# Antibody Fv design review: UPF0102 protein B551_0207795

An arginine in a loop was the most distinctive residue of this site on UPF0102 protein B551_0207795, from Burkholderiales: it met the starting antibody Fv through a salt bridge, hydrogen bonds and packing. All structures and binding effects here were computed, and would need experiments to confirm them.

Target sequence: MRTFKSTAHDPARRSAAGSGAGSETEAKDTSKARGERAEARALAYLQGQGLALVVRNYRCKGGELDLVMRAPDGTLVFVEVRSRSSDAFGGALASITVTKRQRILQAANHYLATLDHAPRCRLDVVAIGPRRLEWLRDAFGAGESE

Starting Fv: VH: QVQLQQSDAELVKPGASVKISCKASGYDSISYAMHWAKQKPEQGLEWIGYIIILVGFAKYNEKFKGKATLTADKSSSTAYMQLNSLTSEDSAVYFCKRDDMDHWGQGTTLTVSS VL: DIQMTQSPASLSVSVGETVTITCRASENVYGSVAWYQQKQGKSPQLLVYANGKAPDGVPSRFSGSGSGTQYSLKINSLQSEDFGSYYCQHYLRTPLTFGGGTRLEIK

Predicted complex (target, then binder):
């Protein structure tokens, strides 16, 4: 079936793409630039924890995923990356609206439909604030919107 | 210790619907696919489909599309199978099974009285 | 869909004999075959998969082998507790079809 791992981007190349967003003239791109830096940091962190990149910025109709990673045991990990202006406790998960959770689940289901077999999977959130990174494993799933 | 506990046997009339549950206990059970199978008396096993409890993604044997609907509830670690428009051909024992291991539920006997 | 043709449909054998049950897949399944034992009134239980892997606690007298389209379950030195039904199943891609089963009766 479709493989995404062979086209995984070079982390150094991703960092170079993100570095171009650091100027004052990118103030209107600050949210986009911050998001790209946060995604790059999250990817590097997760790779350092032993996860391998499968695909990033996966999109489908009605859905989007920031990162799809693979854990050493073969589990697919769908990752939402949140860039926050504050390091407040517990804020990262609470900031993900019901609508955003549904979009993430839609993309995960769309990705799973491309596979020939039933993988183990989980949904994580990586929140990146000014001074710290927080990795929330098993952050949410289906049926939790109500 | 992984356990799969299925709901009790059902006796129903033709044309009705039934919903069979499979509650998984044990560490990390919601990340695995939960499979369903049908076994009629004196006949073999048929694979119905699976659902991944965590994300609610289901895949079906084409033969059972429209007959079976798989759902899940992450908070209770429970998979469900609803069977619609029941006929005597649906009388069988239905099993759930976790994908990565040899853990089977005890089976749920469905009898459709005709 | 991949079909699994299991044979024989039934066997009557004595304790101590060696039994071989076969499954033929309608196409290559690349070793993705599992074998189950089912006692009357009970759930199936996994015996072997992936050409020789087994869960803890499965007696070593059960072994699986095969490649391509041909797969076998072998039971060496049959014991009285081995009577029941046996099924193969491929797990290469959906639908994950089962063989028709083999009823093993002890003489």

Binder residues are marked HC (heavy chain) or LC (light chain) and numbered sequentially along each chain. Unmarked residues belong to the target.

Initially, CDR-H1 engaged that arginine, R120, and the backbone of C121. CDR-H2 lay against the helix bearing L105, N109, L112 and A113, and against loop residues including A118 and C121.

## Step 1: HC Y50Q and LC R93F

HC Y50 rested on A118, while LC R93 grazed D116. If these substitutions were made, binding would probably be severely compromised. The variant had no reliable pose, so contacts could not explain the loss, and the starting design was kept.

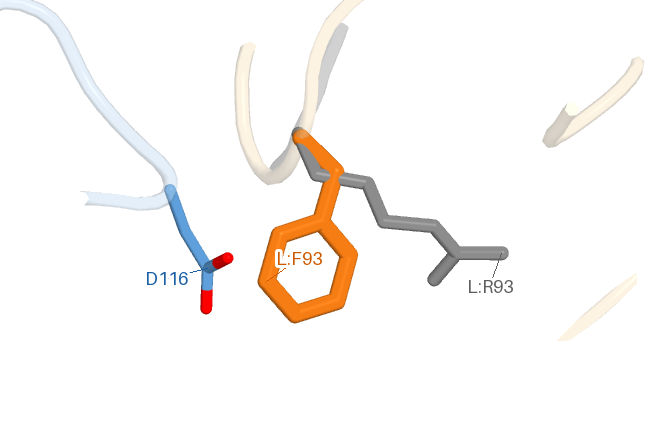
LC R93F overlaid on the earlier pose beside D116, with the old side chain gray, the new one orange and target residues blue. Only one of the repeated predictions is pictured each time, with dashes for its possible hydrogen bonds; the discussion ignores those that don't recur across predictions.

## Step 2: HC Y32Q

HC Y32 lay against R120 and hydrogen-bonded to it. Here glutamine raised predicted binding greatly, giving the best design so far. It kept the packing but lost the hydrogen bond, while HC I52 left L112 and HC R98 came near the like-charged R120. These changes did not account for the gain.

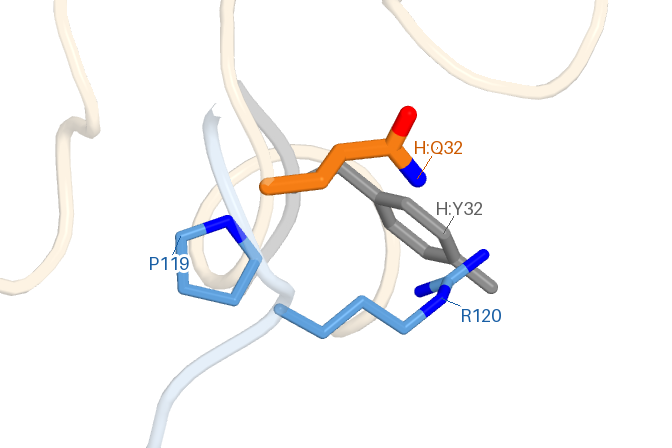
HC Y32Q with target P119 and R120.

## Step 3: HC A33F and HC V55M

HC A33 brushed A118, and HC V55 contacted L105 and C121 and made a backbone hydrogen bond to N109. With this pair, modelled binding went down sharply, and neither was kept. In a different pose, HC F33 met L112 and A118, and HC M55 met N109 and H110. The larger side chains may not have fitted the earlier arrangement.

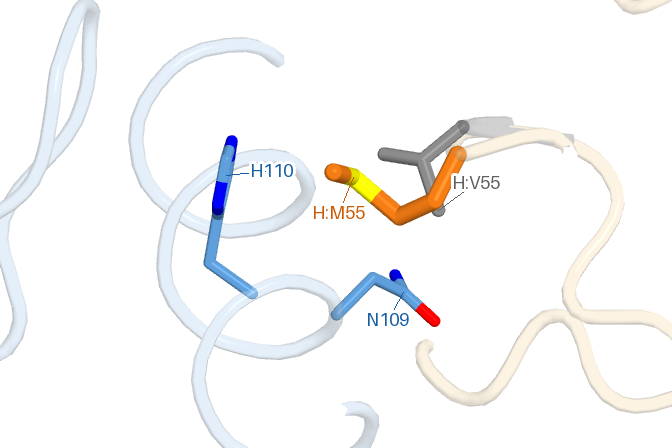
HC V55M near N109 and H110, with the old binder overlaid on the new pose.

## Step 4: HC V55L and HC D100G

HC V55 touched L105, N109 and C121, while HC D100 only skimmed R120. The model suggested that these substitutions hindered recognition of the target, and the pair was dropped. HC L55 reached L112, C121 and L123, but HC G100 made no lasting contact. Leucine looked suited to those nonpolar neighbours, so added CDR-H3 flexibility may have been the cost, though neither change was tested alone.

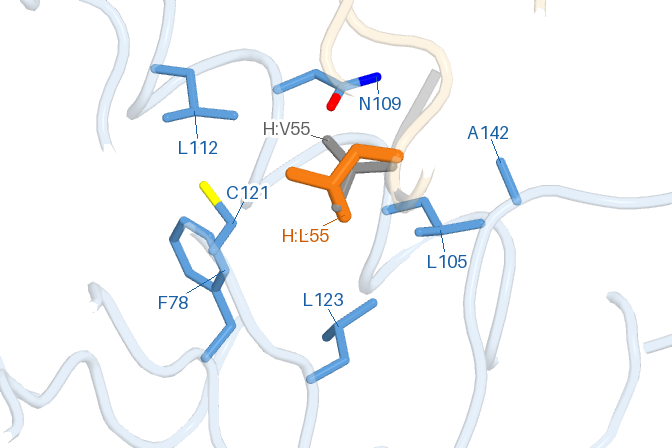
HC V55L among L105, L112, C121 and L123.

## Step 5: HC D28Y and HC K59Y

HC D28 formed a salt bridge with R120, and HC K59 lightly touched L115. The model's output was greatly impaired binding, so the best design so far stood. In a shifted pose, HC Y28 still lay against R120, and HC Y59 had no stable partner. Losing the charge pair plausibly contributed.

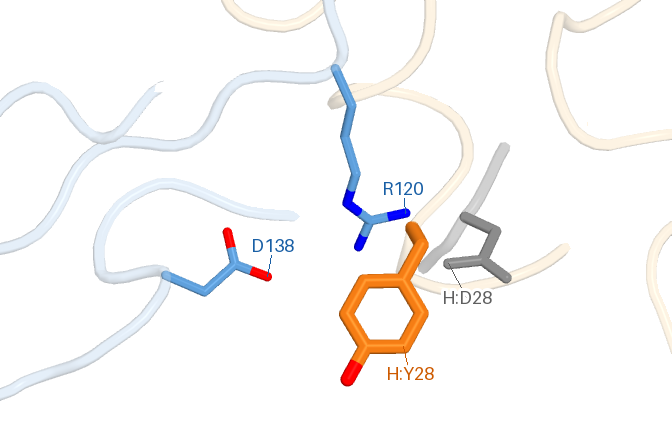
HC D28Y with target R120 and D138.

## Step 6: HC V55W and HC G56L

HC V55 sat against L105 and C121, and HC G56 just reached N109 and A142. Under these substitutions, predicted affinity fell steeply, and both were discarded. No dependable pose emerged. Two adjacent bulky residues may have crowded the site, or the loop may have needed glycine's backbone freedom.

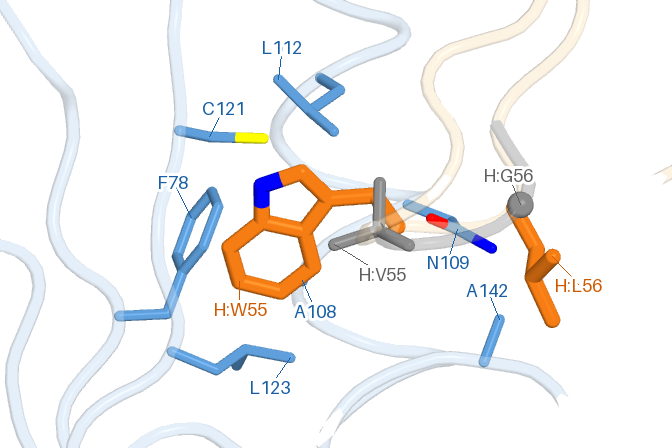
HC V55W and HC G56L overlaid on the earlier pose near N109, L112, C121 and A142.

## Step 7: HC V55L and HC M101G

HC V55 contacted L105, N109 and C121, whereas HC M101 had no persistent target contact. With both substitutions made, predicted binding improved, and this became the best design so far.

The pose shifted, placing HC L55 against C121 and L123. The target's N-terminal segment also joined the interface: HC G101 made a backbone hydrogen bond with M1, HC K97 met F4, and LC Y91 met F4 and K5. Removing the methionine side chain may have made room for that segment. Since HC V55L also appeared in step 4, the accompanying substitution seemed to matter.

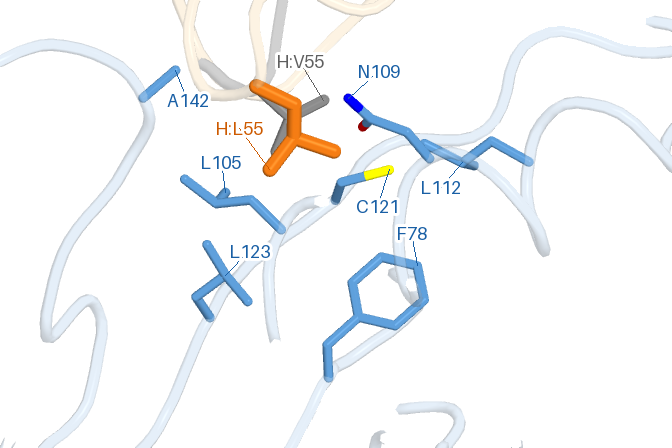
HC V55L near L105, C121 and L123, with the old binder overlaid on the new pose.

## Step 8: HC Y50I and LC Q89M

HC Y50 lay on A118, and LC Q89 grazed T3 and F4. The model suggested that this pair strongly hindered recognition, so it was dropped. The Fv adopted another pose, with HC I50 faintly touching target L93 and LC M89 target F89. Isoleucine may have been a poor replacement for the flat ring against A118, although either change could have been responsible.

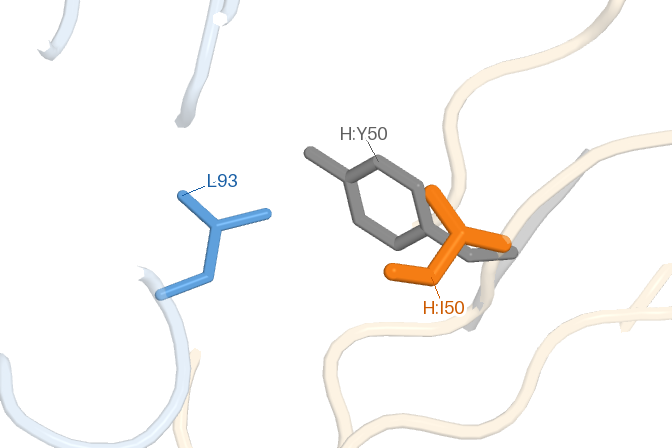
HC Y50I near target L93, with the old binder overlaid on the new pose.

## Step 9: HC Q32Y and LC T94L

HC Q32 by now only brushed P119 and R120, while LC T94 shared a backbone hydrogen bond with D116. The model returned improved binding, and both substitutions were carried forward.

The restored tyrosine regained its packing and hydrogen bond with R120. LC L94 kept the backbone bond and added packing against D116 and H117, and HC K59 bonded to the A113 backbone. Because removing this tyrosine had helped in step 2, either the leucine supplied the gain or tyrosine may have suited the shifted pose better.

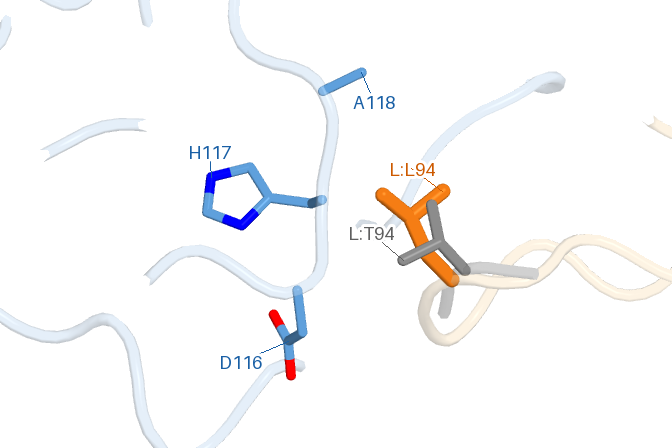
LC T94L with target D116, H117 and A118.

## Step 10: LC Y91H

LC Y91 lay along T3, K5 and T7. Under this substitution, computed affinity held roughly steady, and tyrosine was retained. Histidine made only glancing contact with R2 and K5, suggesting that the tyrosine's packing was not essential.

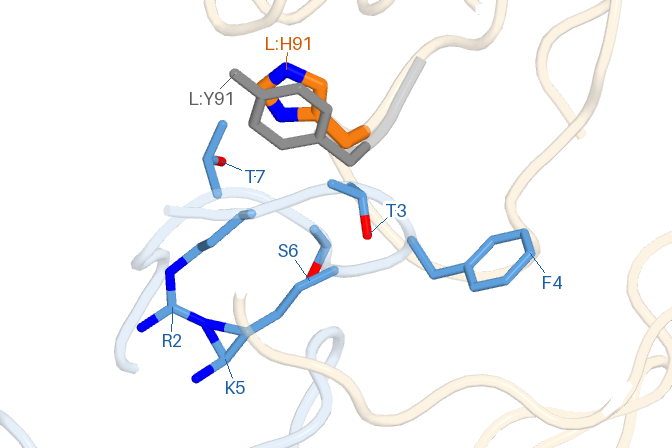
LC Y91H beside target residues R2 through T7.

## Step 11: HC K97I and HC G101V

HC K97 rested against F4, and HC G101 skimmed M1 and T3. If this pair were introduced, binding would probably be compromised, so it was not adopted. HC I97 met M1 instead of F4, and HC V101 held no regular contact. The branched side chains may have left less room for the target's N-terminus.

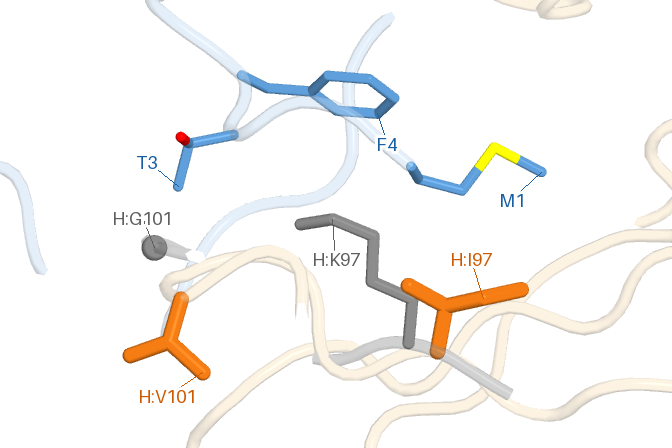
HC K97I and HC G101V with target M1, T3 and F4.

## Step 12: HC L55I and LC L94T

HC L55 contacted C121 and L123, and LC L94 covered D116 and H117. Here the substitutions lowered predicted binding substantially, and both leucines stayed. In a shifted pose, HC I55 exchanged C121 for L112, LC T94 kept only its backbone bond, and HC K59 lost its bond to A113. Leucine's shape probably mattered at one or both positions.

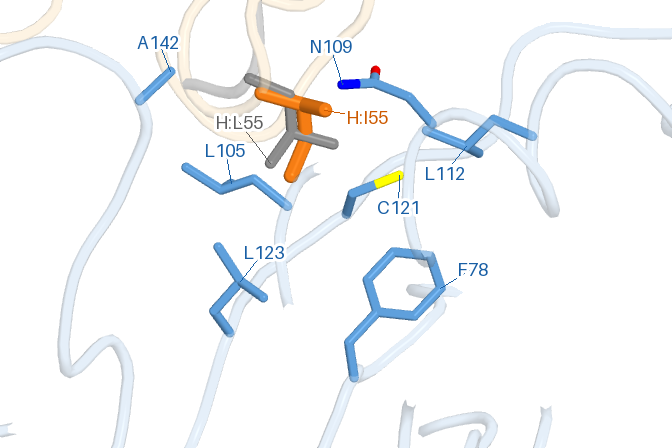
HC L55I among L112, C121 and L123.

## Step 13: HC A33R and HC F57P

HC A33 sat against A118, and HC F57 covered N109, L112 and A113. What happened to modelled binding was a large drop, and both were rejected. No trustworthy pose was available to explain it. Arginine may have been too large or too positive near R120, while proline removed an aromatic face and could have distorted CDR-H2.

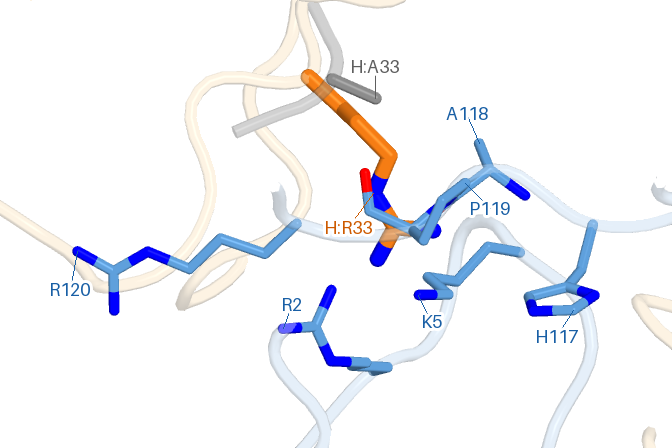
HC A33R overlaid on the earlier pose near R2, K5, A118 and R120.

## Step 14: HC S31N and HC D100G

HC S31 hydrogen-bonded to R120 and the C121 backbone, while HC D100 had no consistent partner. The model suggested that recognition was essentially unaffected, and the best design so far remained. HC N31 kept the backbone pairing and traded the R120 bond for bonds to D138 and the C121 backbone. HC G100 grazed M1. Gains and losses may have cancelled, and glycine at this position was evidently tolerable in this setting.

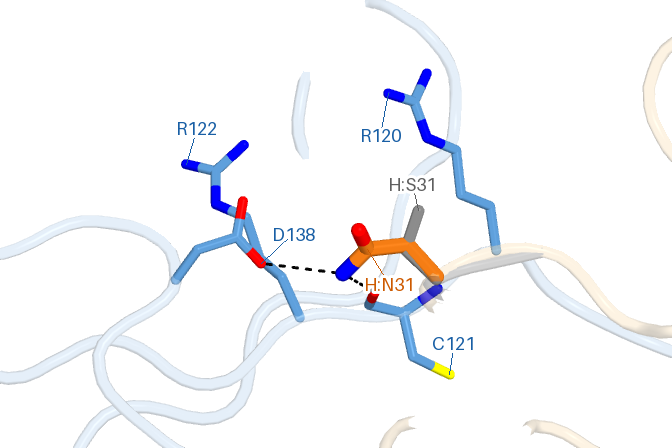
HC S31N with target R120, C121, R122 and D138.

## Step 15: LC Y91W and LC R93K

LC Y91 touched T3, K5 and T7, and LC R93 lay against D116. The model's output was severely impaired binding, and neither was kept. Tryptophan contacted R2, T3 and F4, while lysine still met D116. The larger ring may have displaced the N-terminal segment, though a cost from lysine could not be excluded.

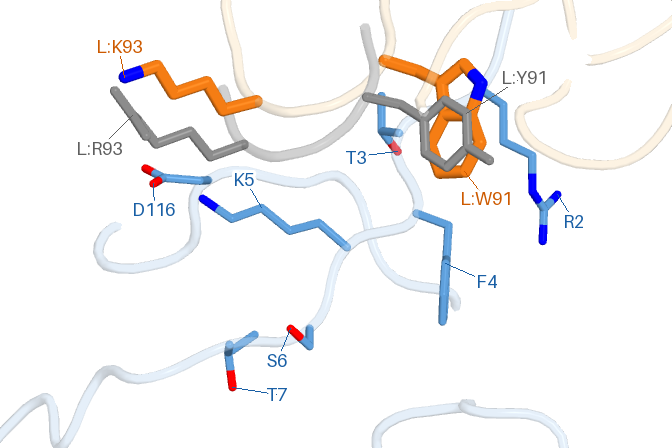
LC Y91W and LC R93K with target R2 through T7 and D116.

## Step 16: HC D99Q

HC D99 lightly touched R2, T3, F4, K5 and A118. Under this substitution, expected affinity went down, so aspartate stayed. The loss came even though glutamine packed against A118 and hydrogen-bonded to its backbone. A negative charge near R2 and K5 may have been worth more than those contacts.

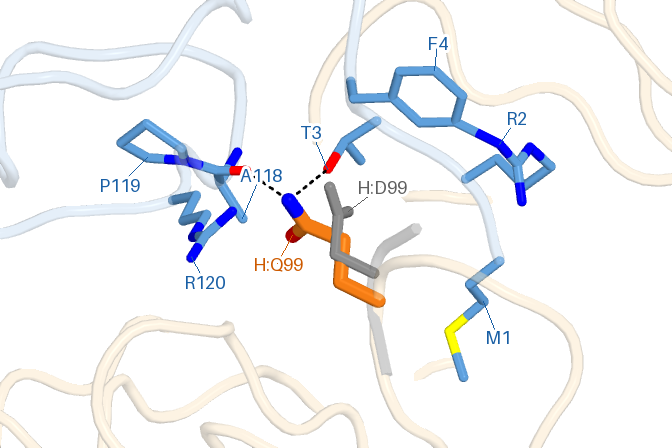
HC D99Q with target R2, F4, A118 and R120.

## Step 17: HC Y50L and LC L92S

HC Y50 rested on A118, and LC L92 brushed S6 and T7. If these substitutions were made, binding would probably be badly compromised, and they were left out. No reliable pose was found. As in steps 1 and 8, losing the tyrosine was a plausible cause, but it was never changed alone.

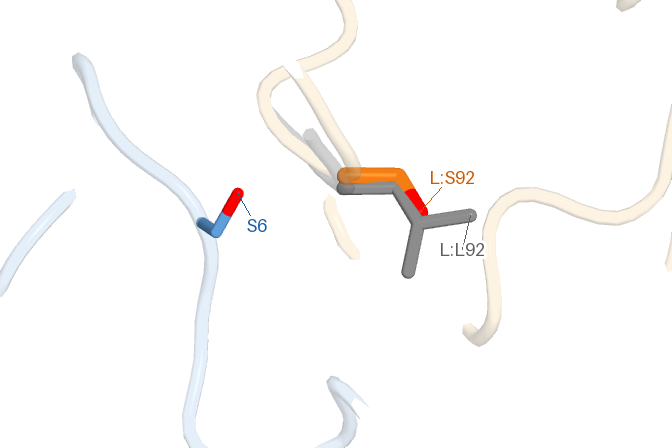
LC L92S overlaid on the earlier pose near S6.

## The resulting design

The best design overall came from step 9 and was predicted to bind far better than the start, with a confidently modelled interface. It carried HC V55L, HC M101G and LC T94L, with HC Y32 restored.

Final Fv: VH: QVQLQQSDAELVKPGASVKISCKASGYDSISYAMHWAKQKPEQGLEWIGYIIILLGFAKYNEKFKGKATLTADKSSSTAYMQLNSLTSEDSAVYFCKRDDGDHWGQGTTLTVSS VL: DIQMTQSPASLSVSVGETVTITCRASENVYGSVAWYQQKQGKSPQLLVYANGKAPDGVPSRFSGSGSGTQYSLKINSLQSEDFGSYYCQHYLRLPLTFGGGTRLEIK

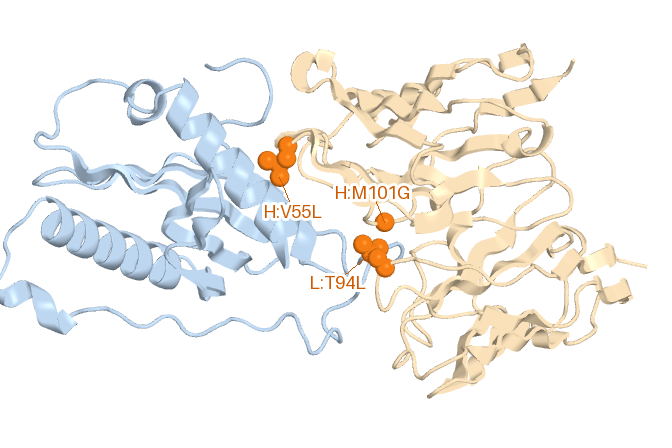
The final complex, with the target pale blue, the binder pale orange and side chains that differ from the start as orange spheres.

## What the predictions favored

On the target's helix and neighbouring nonpolar residues, the predictions favored leucine at HC 55 against C121 and L123, with HC F57 over N109, L112 and A113. Around A118, they favored the small HC A33 and the aromatic HC Y50.

Along the loop, HC S31 and LC L94 made backbone hydrogen bonds with C121 and D116, respectively, and the leucine added packing. HC 32 accepted glutamine or tyrosine beside R120, apparently depending on context. Acidic residues were preferred at HC 99 and, less certainly, HC 28. The target's N-terminal segment was best accommodated with glycine at HC 101, lysine at HC 97 against F4, and tyrosine or histidine at LC 91.

The predictions disfavored designs that replaced HC Y50, enlarged HC 33, HC 56 or LC 91, put proline at HC 57, or put methionine, tryptophan or isoleucine at HC 55. All of those came from paired substitutions, so their individual costs remained uncertain.